# A two-helix minibinder against a bdelloid DED protein

Target, a DED domain-containing protein from Bdelloidea: MTRSDFKLRTLLLEIDRHLTNVDRQRLCFLIGCEDVPRRLLDIIAKDGSAPMTDIWEALFDRRKITINNVNYLIERLGKIERLDLAELLKNYCPLPFSLSATPSTETRSQTTQRTTMSELFNYHDP

Starting binder, 63 residues: SSEERKELEKLYAEVVRISVKLYSQFYQLKKKGKLTKKKRKYYKRAFKPYKKKRKILEKLLDQ

Predicted complex (target, then binder):
């Protein structure tokens, strides 16, 4: 684990703490065996309380997530209706060109709303 | 040093945990339509020290 990985990995551990058992099972269903070895997915399918750590590592190994691009997870967290966790990943992603491509749910517009935590509290500047 | 690094990592994990907790609370109020002007101001004030600490700790971790 490199120094630049630590911050993202810390956030992924905390995201895991906030996933319910059903959330983990739904997320692993969306990931699928083409992206993560089936044996790892089966562990979560059998026991949704099992940690997601091996799933995260497999996604790193296959370059589905990197420190510069976590859109793979952002999209799937959105599809299982964990928009709160999806937004947390958006706020920790360091590169603007990747973030500008992802639509926000704030206004149904796909091009306008990159919301940071500070922007959630300051809608209308003078 | 290795001991200083481990302490920095512990502090960073704590800041992340608190930040995620505050955001989850804020999000629930927003989702329910219960995010008043007073509560919005409260969460802005509550986030500010942790946002500041997170930035400092990230700089130290990147050394």
């Amino acid at each position: 684990m490199t120094r630049s990985d630590f911050k993202l990995r810390t956030l992924l551990l905390e995201i895991d703490r906030h996933l319910t058992n059903v959330d983990r099972q739904r997320l692993c269903f969306l990931i699928g065996c083409e992206d993560v070895p089936r044996r790892l997915l089966d562990i979560i399918a059998k026991d949704g309380s099992a940690p997601m750590t091996d799933i995260w590592e497999a996604l790193f190994d296959r370059r589905k997530i990197t420190i510069n691009n976590v859109n793979y997870l952002i999209e799937r967290l959105g599809k299982i209706e964990r928009l709160d966790l999806a937004e947390l990943l958006k706020n920790y992603c360091p590169l603007p060109f990747s973030l500008s491509a992802t639509p926000s749910t704030e206004t149904r517009s796909q091009t306008t709303q990159r919301t940071t935590m500070s922007e959630l509290f300051n809608y209308h500047d003078p | 040093s290795s001991e200083e690094r481990k302490e920095l990592e512990k502090l960073y994990a704590e800041v992340v945990r608190i930040s995620v907790k505050l955001y989850s609370q804020f999000y629930q109020l927003k989702k329910k339509g219960k995010l008043t002007k007073k509560k919005r101001k409260y969460y802005k004030r509550a986030f500010k020290p942790y946002k500041k600490k997170r930035k400092i700790l990230e700089k130290l971790l990147d050394q």

The site lay across the target's helices. In the starting complex, binder helix 1 ran from target Arg3, Phe6 and Lys7, past Thr10, Leu11, Glu14 and His18, to Leu83, Asp84, Glu87 and Leu88. The end of binder helix 2 returned alongside target Phe6 and Lys7.

All structures and binding outcomes here were predicted by computer, and none was measured. Each variant was compared with the parent sequence, the best design up to that point.

## The face of helix 1

The first variant combined V16H, F26L, R40L and E58D. Binder Val16 had rested against target Thr10, Leu11 and Glu14, and Glu58 against target Lys7, while Phe26 and Arg40 had no steady partners. The calculation strongly disfavored the variant. The binder adopted a different pose, with His16 only grazing target Thr10 and Tyr123. Leu26 reached target Met117 and Leu120, and Asp58 formed a salt bridge with target Lys7. These gains may not have offset the loss of a compact nonpolar group at position 16.

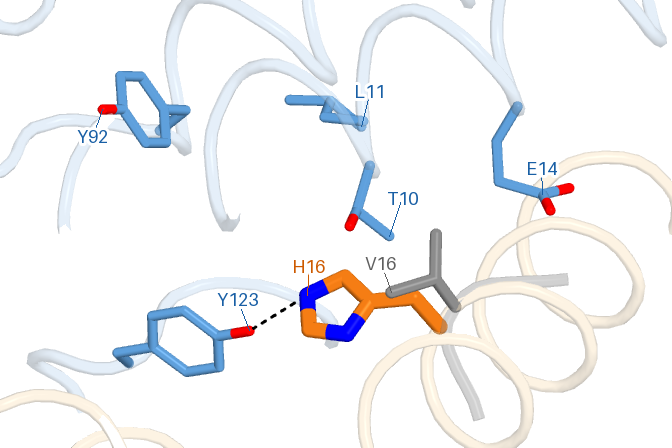
V16H near target Thr10, Leu11 and Glu14, with the old side chain gray, the new one orange and target residues blue. Only one of the repeated predictions is pictured each time, with dashes for its possible hydrogen bonds; the text counts only contacts that most of the models share.

Next came V20K, Y23V, Y27V and K30L. Binder Val20 had touched target Glu14, His18 and Leu88; Tyr23 had covered target Asp84, Glu87 and Leu88; and Tyr27 had met target Leu83 and Asp84. Lys30 had no lasting contact. Predicted binding was greatly reduced, and the model could not place the binder reliably. Forcing a charged lysine against target Leu88 was one plausible cost, though the edits could not be separated.

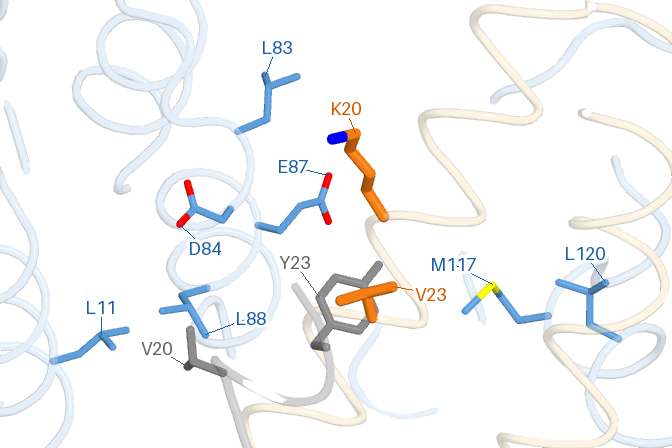
Y23V and V20K near target Leu11, Asp84, Glu87 and Leu88.

Another variant carried Y12Q, S24D, K30L and R54Y. Binder Tyr12 had spanned target Phe6, Lys7 and Thr10. Ser24 had brushed target Asp84, Arg54 had brushed target Tyr92, and Lys30 had been free. The modelled interface deteriorated sharply, leaving no dependable pose. Glutamine lacked the broad face of the tyrosine ring, and Asp24 would have brought negative charge close to target Asp84; either could have contributed.

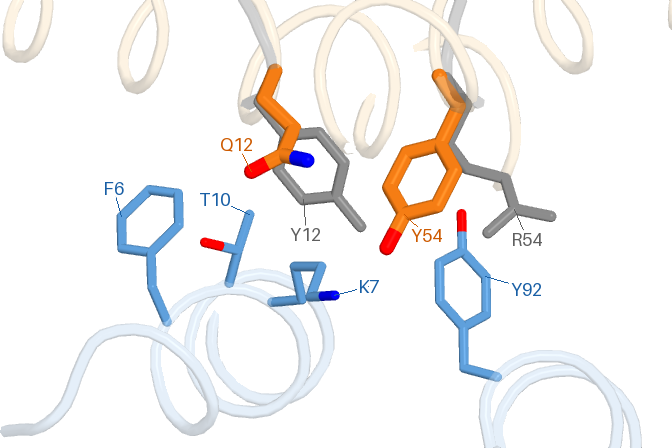
R54Y and Y12Q laid onto the parent's pose, near target Phe6, Lys7, Thr10 and Tyr92.

R17Y was then paired with Y27H. Binder Arg17 had lain against target Glu14, close to the like charge of the target's own Arg17, and Tyr27 against target Leu83 and Asp84. The pair was predicted to impair binding severely, and no convincing complex emerged. Removing the repulsion between arginines also removed a positive charge beside target Glu14, which may have mattered more, although the change at position 27 could equally have been responsible.

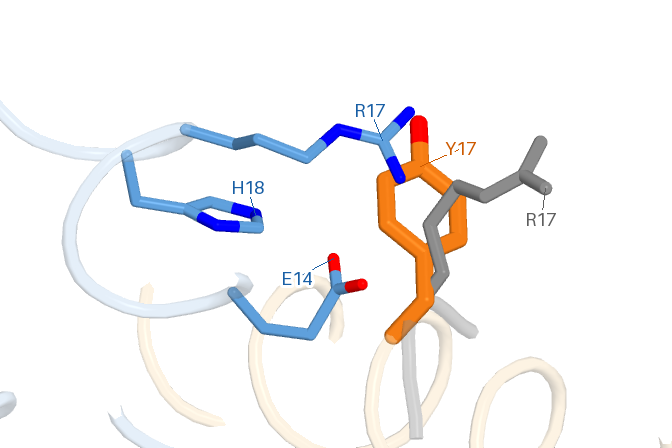
R17Y beside target Glu14, Arg17 and His18.

## Helix 2 and the rim of the site

The single edit K51Q replaced a binder helix 2 lysine that had no steady contact with the target. It was predicted to improve binding. The pose shifted, yet Gln51 found no regular partner either, so its contacts did not explain the gain. This variant became the parent sequence.

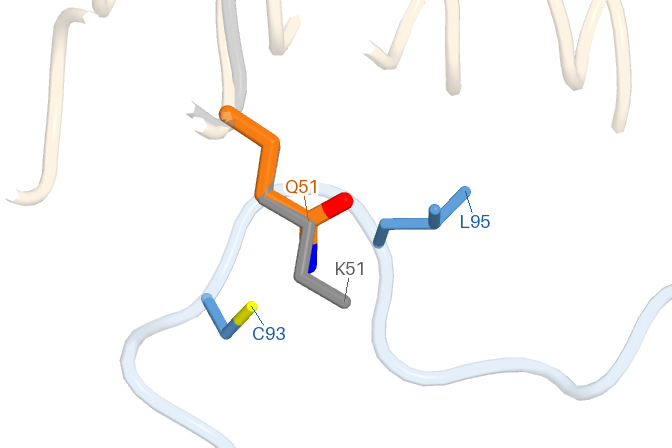
K51Q near target Cys93 and Leu95, with the old binder laid onto the new pose.

R5M, E7R, Y23V and P49K followed together. Binder Arg5 had only skimmed target Arg3, Tyr23 had contacted target Asp84 and Leu88, and Glu7 and Pro49 had no steady partners. The calculation favored the combination, and all four edits were carried forward. In a shifted pose, Met5 settled against target Arg3 and Val23 kept the tyrosine's partners, while Arg7 and Lys49 stayed free. Binder Phe26 and Lys44 reached target Leu120 and Phe121, respectively, and Tyr27 hydrogen-bonded to the backbone of target Glu81.

Removing a positive charge near target Arg3 and replacing a proline within a helix were both plausible benefits, but neither was isolated. The result did show that valine could be accommodated at position 23, at least in this background.

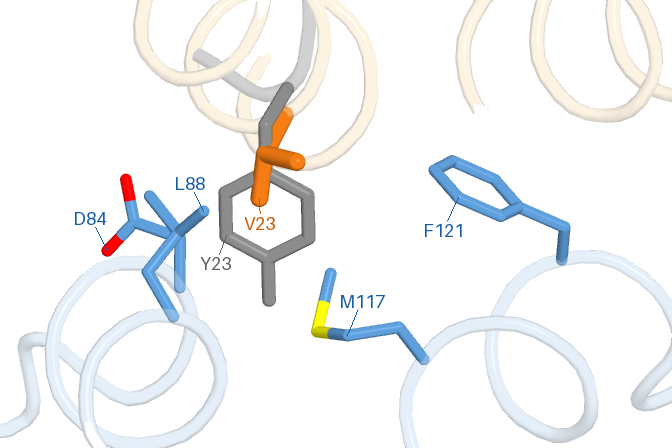
Y23V near target Asp84, Leu88, Met117 and Phe121, with the old binder laid onto the new pose.

## Around target Phe6 and Lys7

Y12H and R40K were tested as a pair. Binder Tyr12 had covered target Phe6, Lys7 and Thr10, while Arg40 now leaned on target Tyr123 and formed a salt bridge with target Asp125. Predicted binding fell steeply, and the binder's position became uncertain. Since lysine preserved the charge at position 40, suspicion fell more on histidine, whose smaller, more polar ring may have covered the Phe6 patch poorly.

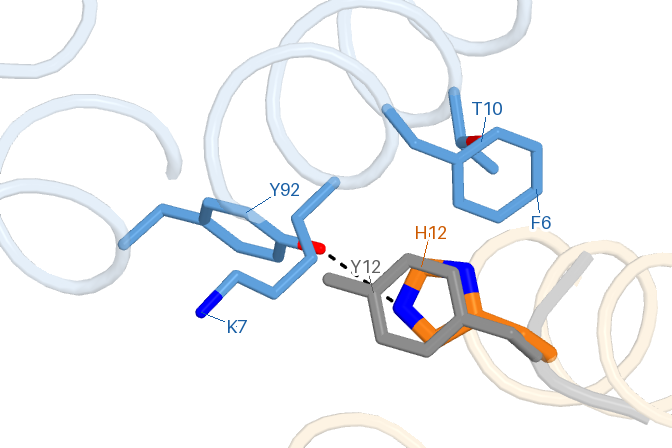
Y12H beside target Phe6, Lys7 and Thr10.

The next variant contained E9R, K30P, E58I and L61A. Binder Glu9 had formed a salt bridge with target Arg3 and touched target Phe6. Lys30 had grazed target Leu120, Glu58 had lain along target Lys7, and Leu61 had met target Arg3. The set was strongly disfavored by the calculation. The binder moved to another surface, with Arg9 against target Ile43 and near Lys46, Ala61 against target Pro37 and Leu40, and Ile58 just reaching Leu40. Losing acidic groups that faced a basic patch probably weakened the original pose, and Pro30 may have disturbed helix 1.

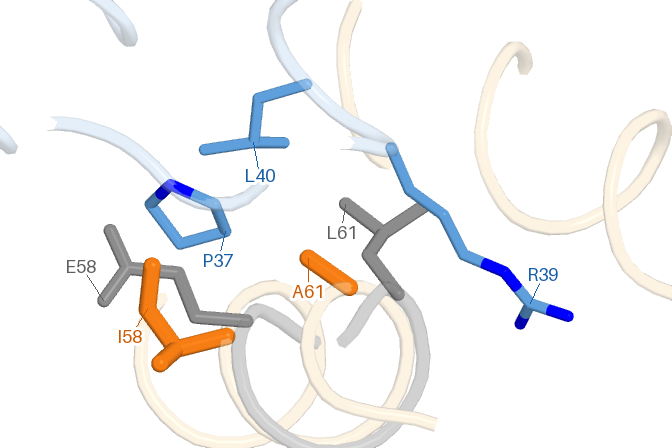
L61A and E58I near target Pro37, Arg39 and Leu40, with the old binder laid onto the new pose.

## The central strip and its flanks

V20I was combined with Y27E. Binder Val20 had sat among target Glu14, His18 and Leu88, while Tyr27 had touched target Asp84 and hydrogen-bonded to the Glu81 backbone. The edits were predicted to diminish binding greatly, and no reliable pose remained. Glutamate would have faced an acidic stretch of the target, and the extra carbon of isoleucine may have crowded position 20.

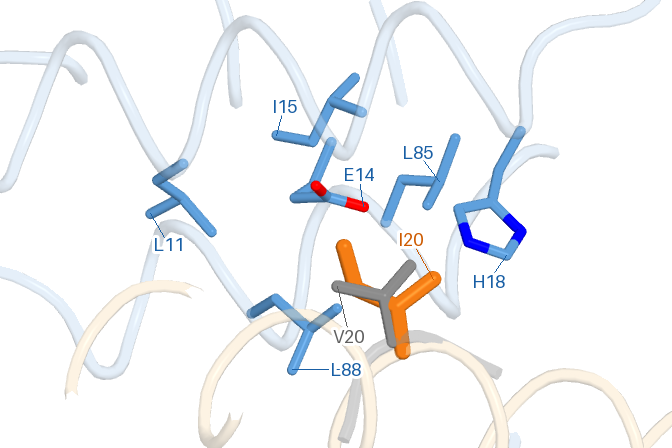
V20I among target Leu11, Glu14, Ile15, His18 and Leu88.

R54Y was then tried alone. In this parent sequence, binder Arg54 hydrogen-bonded to target Asn91 and rested on Tyr92. Predicted binding was reduced. The pose shifted, and Tyr54 made only glancing contact with target Tyr92. Binder Ser24 gained a hydrogen bond to target Asp84, but Tyr27 lost its bond to the Glu81 backbone. The rigid ring apparently could not reproduce the reach and hydrogen bonding of arginine.

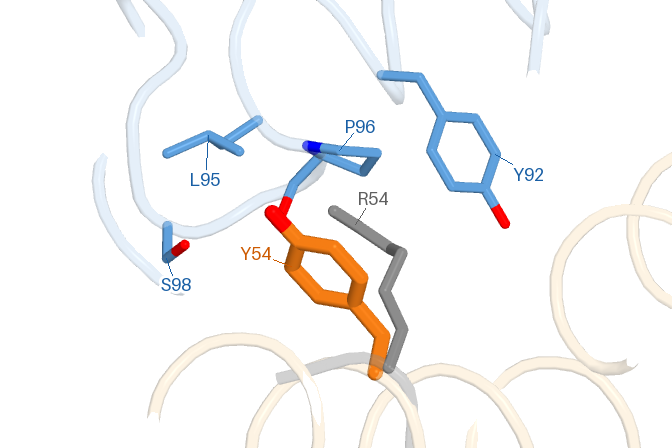
R54Y near target Tyr92, Leu95 and Pro96, with the old binder laid onto the new pose.

E58H changed only the binder glutamate that lay against target Lys7. The modelled interface deteriorated markedly. His58 still touched the lysine, but the hydrogen bonds from binder Tyr27 to target Glu81 and from binder Arg54 to target Asn91 disappeared. Negative charge near Lys7 may have helped to seat the whole binder, although the earlier aspartate had not rescued a variant with other edits.

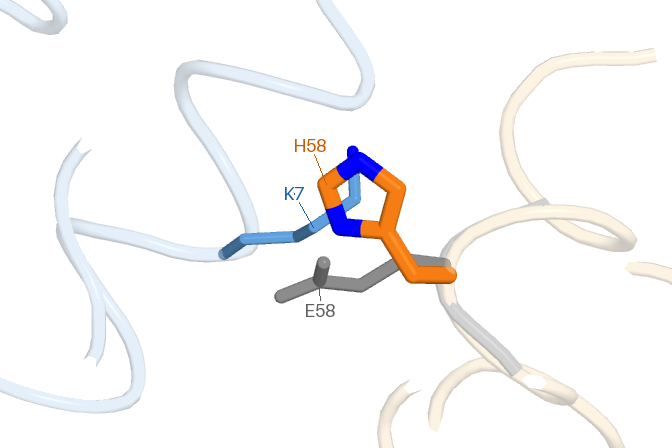
E58H beside target Lys7.

V16R, also a lone edit, replaced the binder valine enclosed by target Thr10, Leu11, Glu14 and Tyr92. It was predicted to impair binding severely, and the model found no trustworthy placement. Although target Glu14 offered an opposite charge, the space probably suited a small nonpolar group and could not hold a long, charged one. That reading also fitted the earlier histidine.

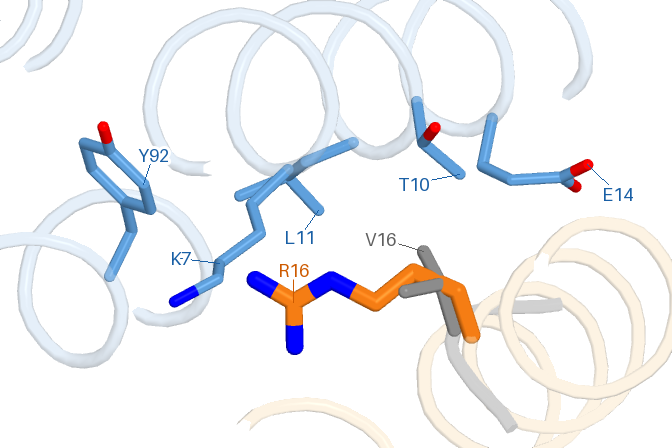
V16R among target Lys7, Thr10, Leu11, Glu14 and Tyr92.

## The two ends of the interface

S24V and L61M were introduced together. Binder Ser24 had touched target His18, and Leu61 target Arg3. The pair was predicted to boost binding and entered the parent sequence. Val24 kept the His18 contact, while Met61 lay against target Phe6 and made a backbone hydrogen bond to target Arg3. Binder Phe26 let go of target Leu120, and Tyr27 lost its bond to target Glu81. More nonpolar surface against the histidine, or a flexible methionine fitting around the phenylalanine, could have outweighed those losses.

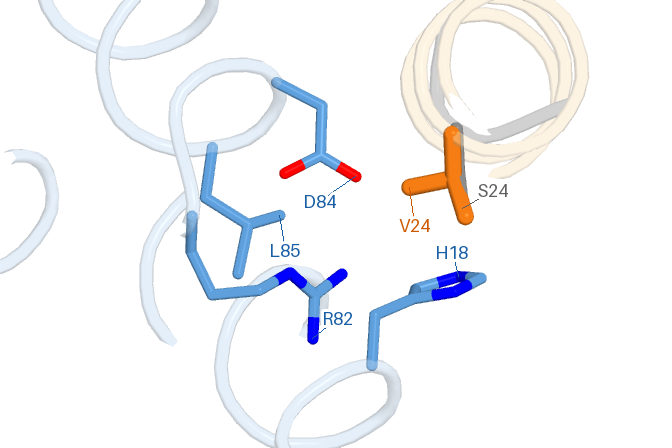
S24V near target His18, Arg82, Asp84 and Leu85.

E9M, F26Y, Y27N and K44E came next. Binder Glu9 had contacted target Phe6, Phe26 target Phe121, and Tyr27 target Leu83, Asp84 and Leu120. Lys44 had touched target Phe121 and hydrogen-bonded to Asn122. Predicted binding was essentially unchanged, and the parent sequence was retained. Met9 stayed on target Phe6, Tyr26 added a hydrogen bond to the target Phe121 backbone, Asn27 kept only target Asp84, and Glu44 moved to target Met117. Other contacts with the target's Met117 to Phe121 stretch were exchanged, so gains and losses may have cancelled. Neither Glu9 nor Tyr27 was indispensable in this combination.

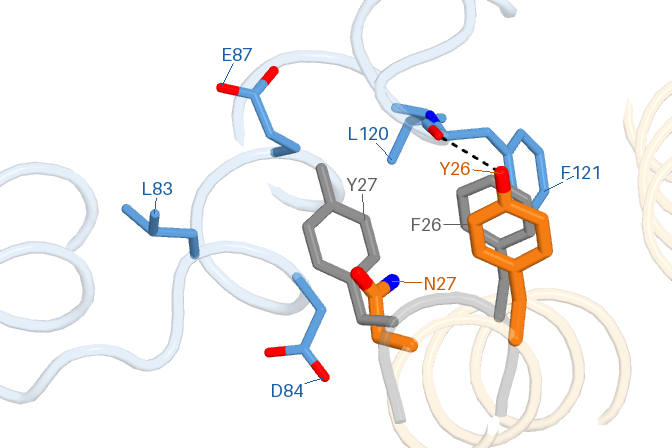
Y27N and F26Y near target Leu83, Asp84, Leu120 and Phe121.

A further variant joined E9D, V16N, R40Y and F47I. Binder Glu9 had met target Phe6, and Val16 target Thr10, Leu11 and Glu14. Arg40 had grazed target Phe121 and Tyr123, and Phe47 had covered target Met117 and Phe121. The calculation disfavored this variant. Asp9 gained a salt bridge to target Arg3 and Tyr40 a hydrogen bond to the target Phe121 backbone, but Asn16 kept only target Thr10 and Ile47 only target Met117. Binder Lys44 and Met61 also lost their hydrogen bonds. The new polar contacts seemed a poor exchange for nonpolar packing.

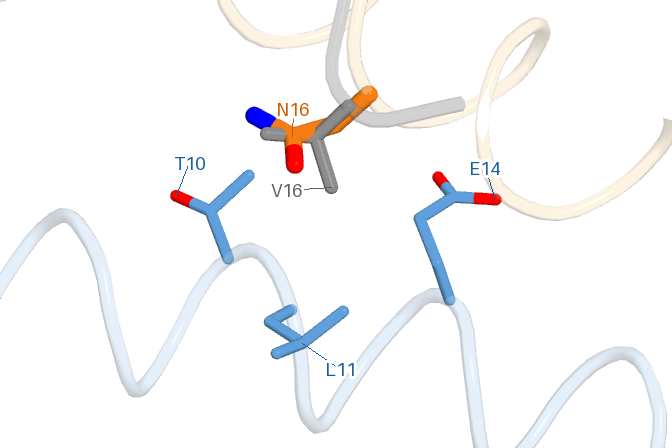
V16N beside target Thr10, Leu11 and Glu14.

E9L, Y12Q, F26I and M61Y were then combined. Binder Glu9, Tyr12 and Met61 had all contacted target Phe6, with Tyr12 also covering target Lys7 and Thr10 and Met61 hydrogen-bonding to target Arg3. Phe26 had rested on target Phe121. Predicted binding dropped substantially. In the shifted pose, Leu9 remained on target Phe6, but Gln12 lost target Thr10, Tyr61 touched only target Arg3, and Ile26 moved to target Leu120. Binder Glu58 and Asp62 both disengaged from target Lys7. Remodelling the cluster around Phe6 probably unseated this end.

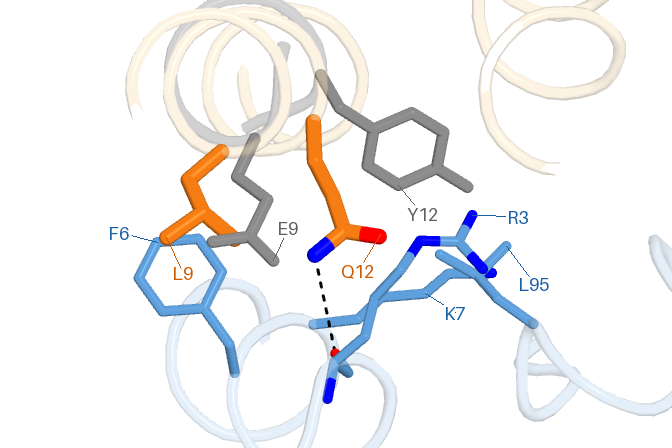
Y12Q and E9L near target Arg3, Phe6 and Lys7, with the old binder laid onto the new pose.

## Beside target Glu14 and His18

R17K was paired with V20L. Binder Arg17 had lain against target Glu14 and near target Arg17, and Val20 had contacted target Glu14, His18 and Leu88. These conservative edits were strongly disfavored by the calculation. Lys17 still touched target Glu14, Leu20 added target Ile15 to the valine's partners, and binder Val16 and Phe47 gained target Tyr92 and Asn91, respectively. The contacts did not account for the decline; leucine may have been too bulky, or lysine a poor substitute for arginine.

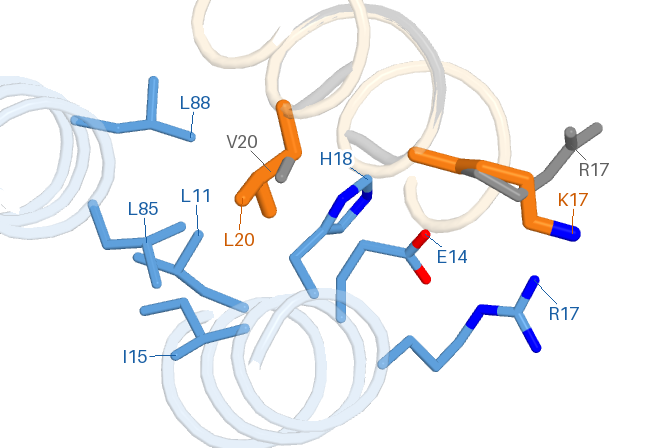
V20L and R17K near target Glu14, Ile15, Arg17, His18 and Leu88.

## The interface as a whole

The best design carried R5M, E7R, Y23V, S24V, P49K, K51Q and L61M. It was predicted to bind far better than the starting binder, with a confidently modelled interface.

Its sequence: SSEEMKRLEKLYAEVVRISVKLVVQFYQLKKKGKLTKKKRKYYKRAFKKYQKKRKILEKLMDQ

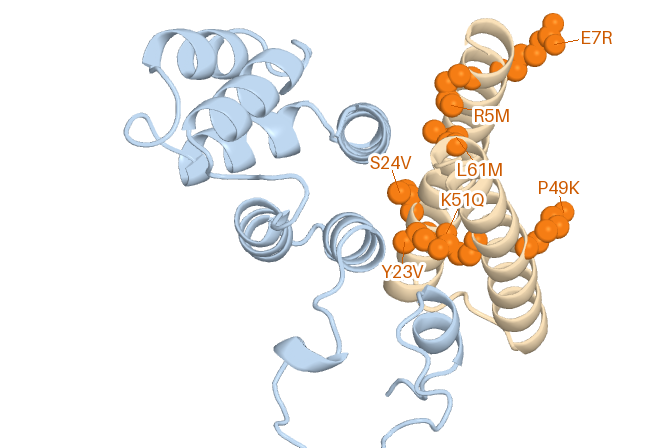
The final complex, with the target pale blue, the binder pale orange and side chains that differ from the start as orange spheres.

The predictions favored a binder with a compact nonpolar core on helix 1: Val16 against target Thr10, Leu11 and Glu14, and Val20 against target His18 and Leu88, extended by valines at 23 and 24. They favored keeping binder Tyr12 over target Phe6, Lys7 and Thr10, and binder Arg17 beside target Glu14. At the target's basic end, they favored methionines at binder positions 5 and 61, with acidic Glu58 and Asp62 facing target Lys7. At the other end, binder Phe26, Tyr27, Tyr43, Lys44 and Phe47 covered the target's Met117 to Phe121 stretch, where some exchange was tolerated.

The clearest edits to avoid, each disfavored on its own, were arginine at binder position 16, histidine at 58 and tyrosine at 54. Evidence from combined edits also argued against other polar residues at 16, larger side chains at 20, smaller polar ones at 12, and acidic groups facing target Asp84.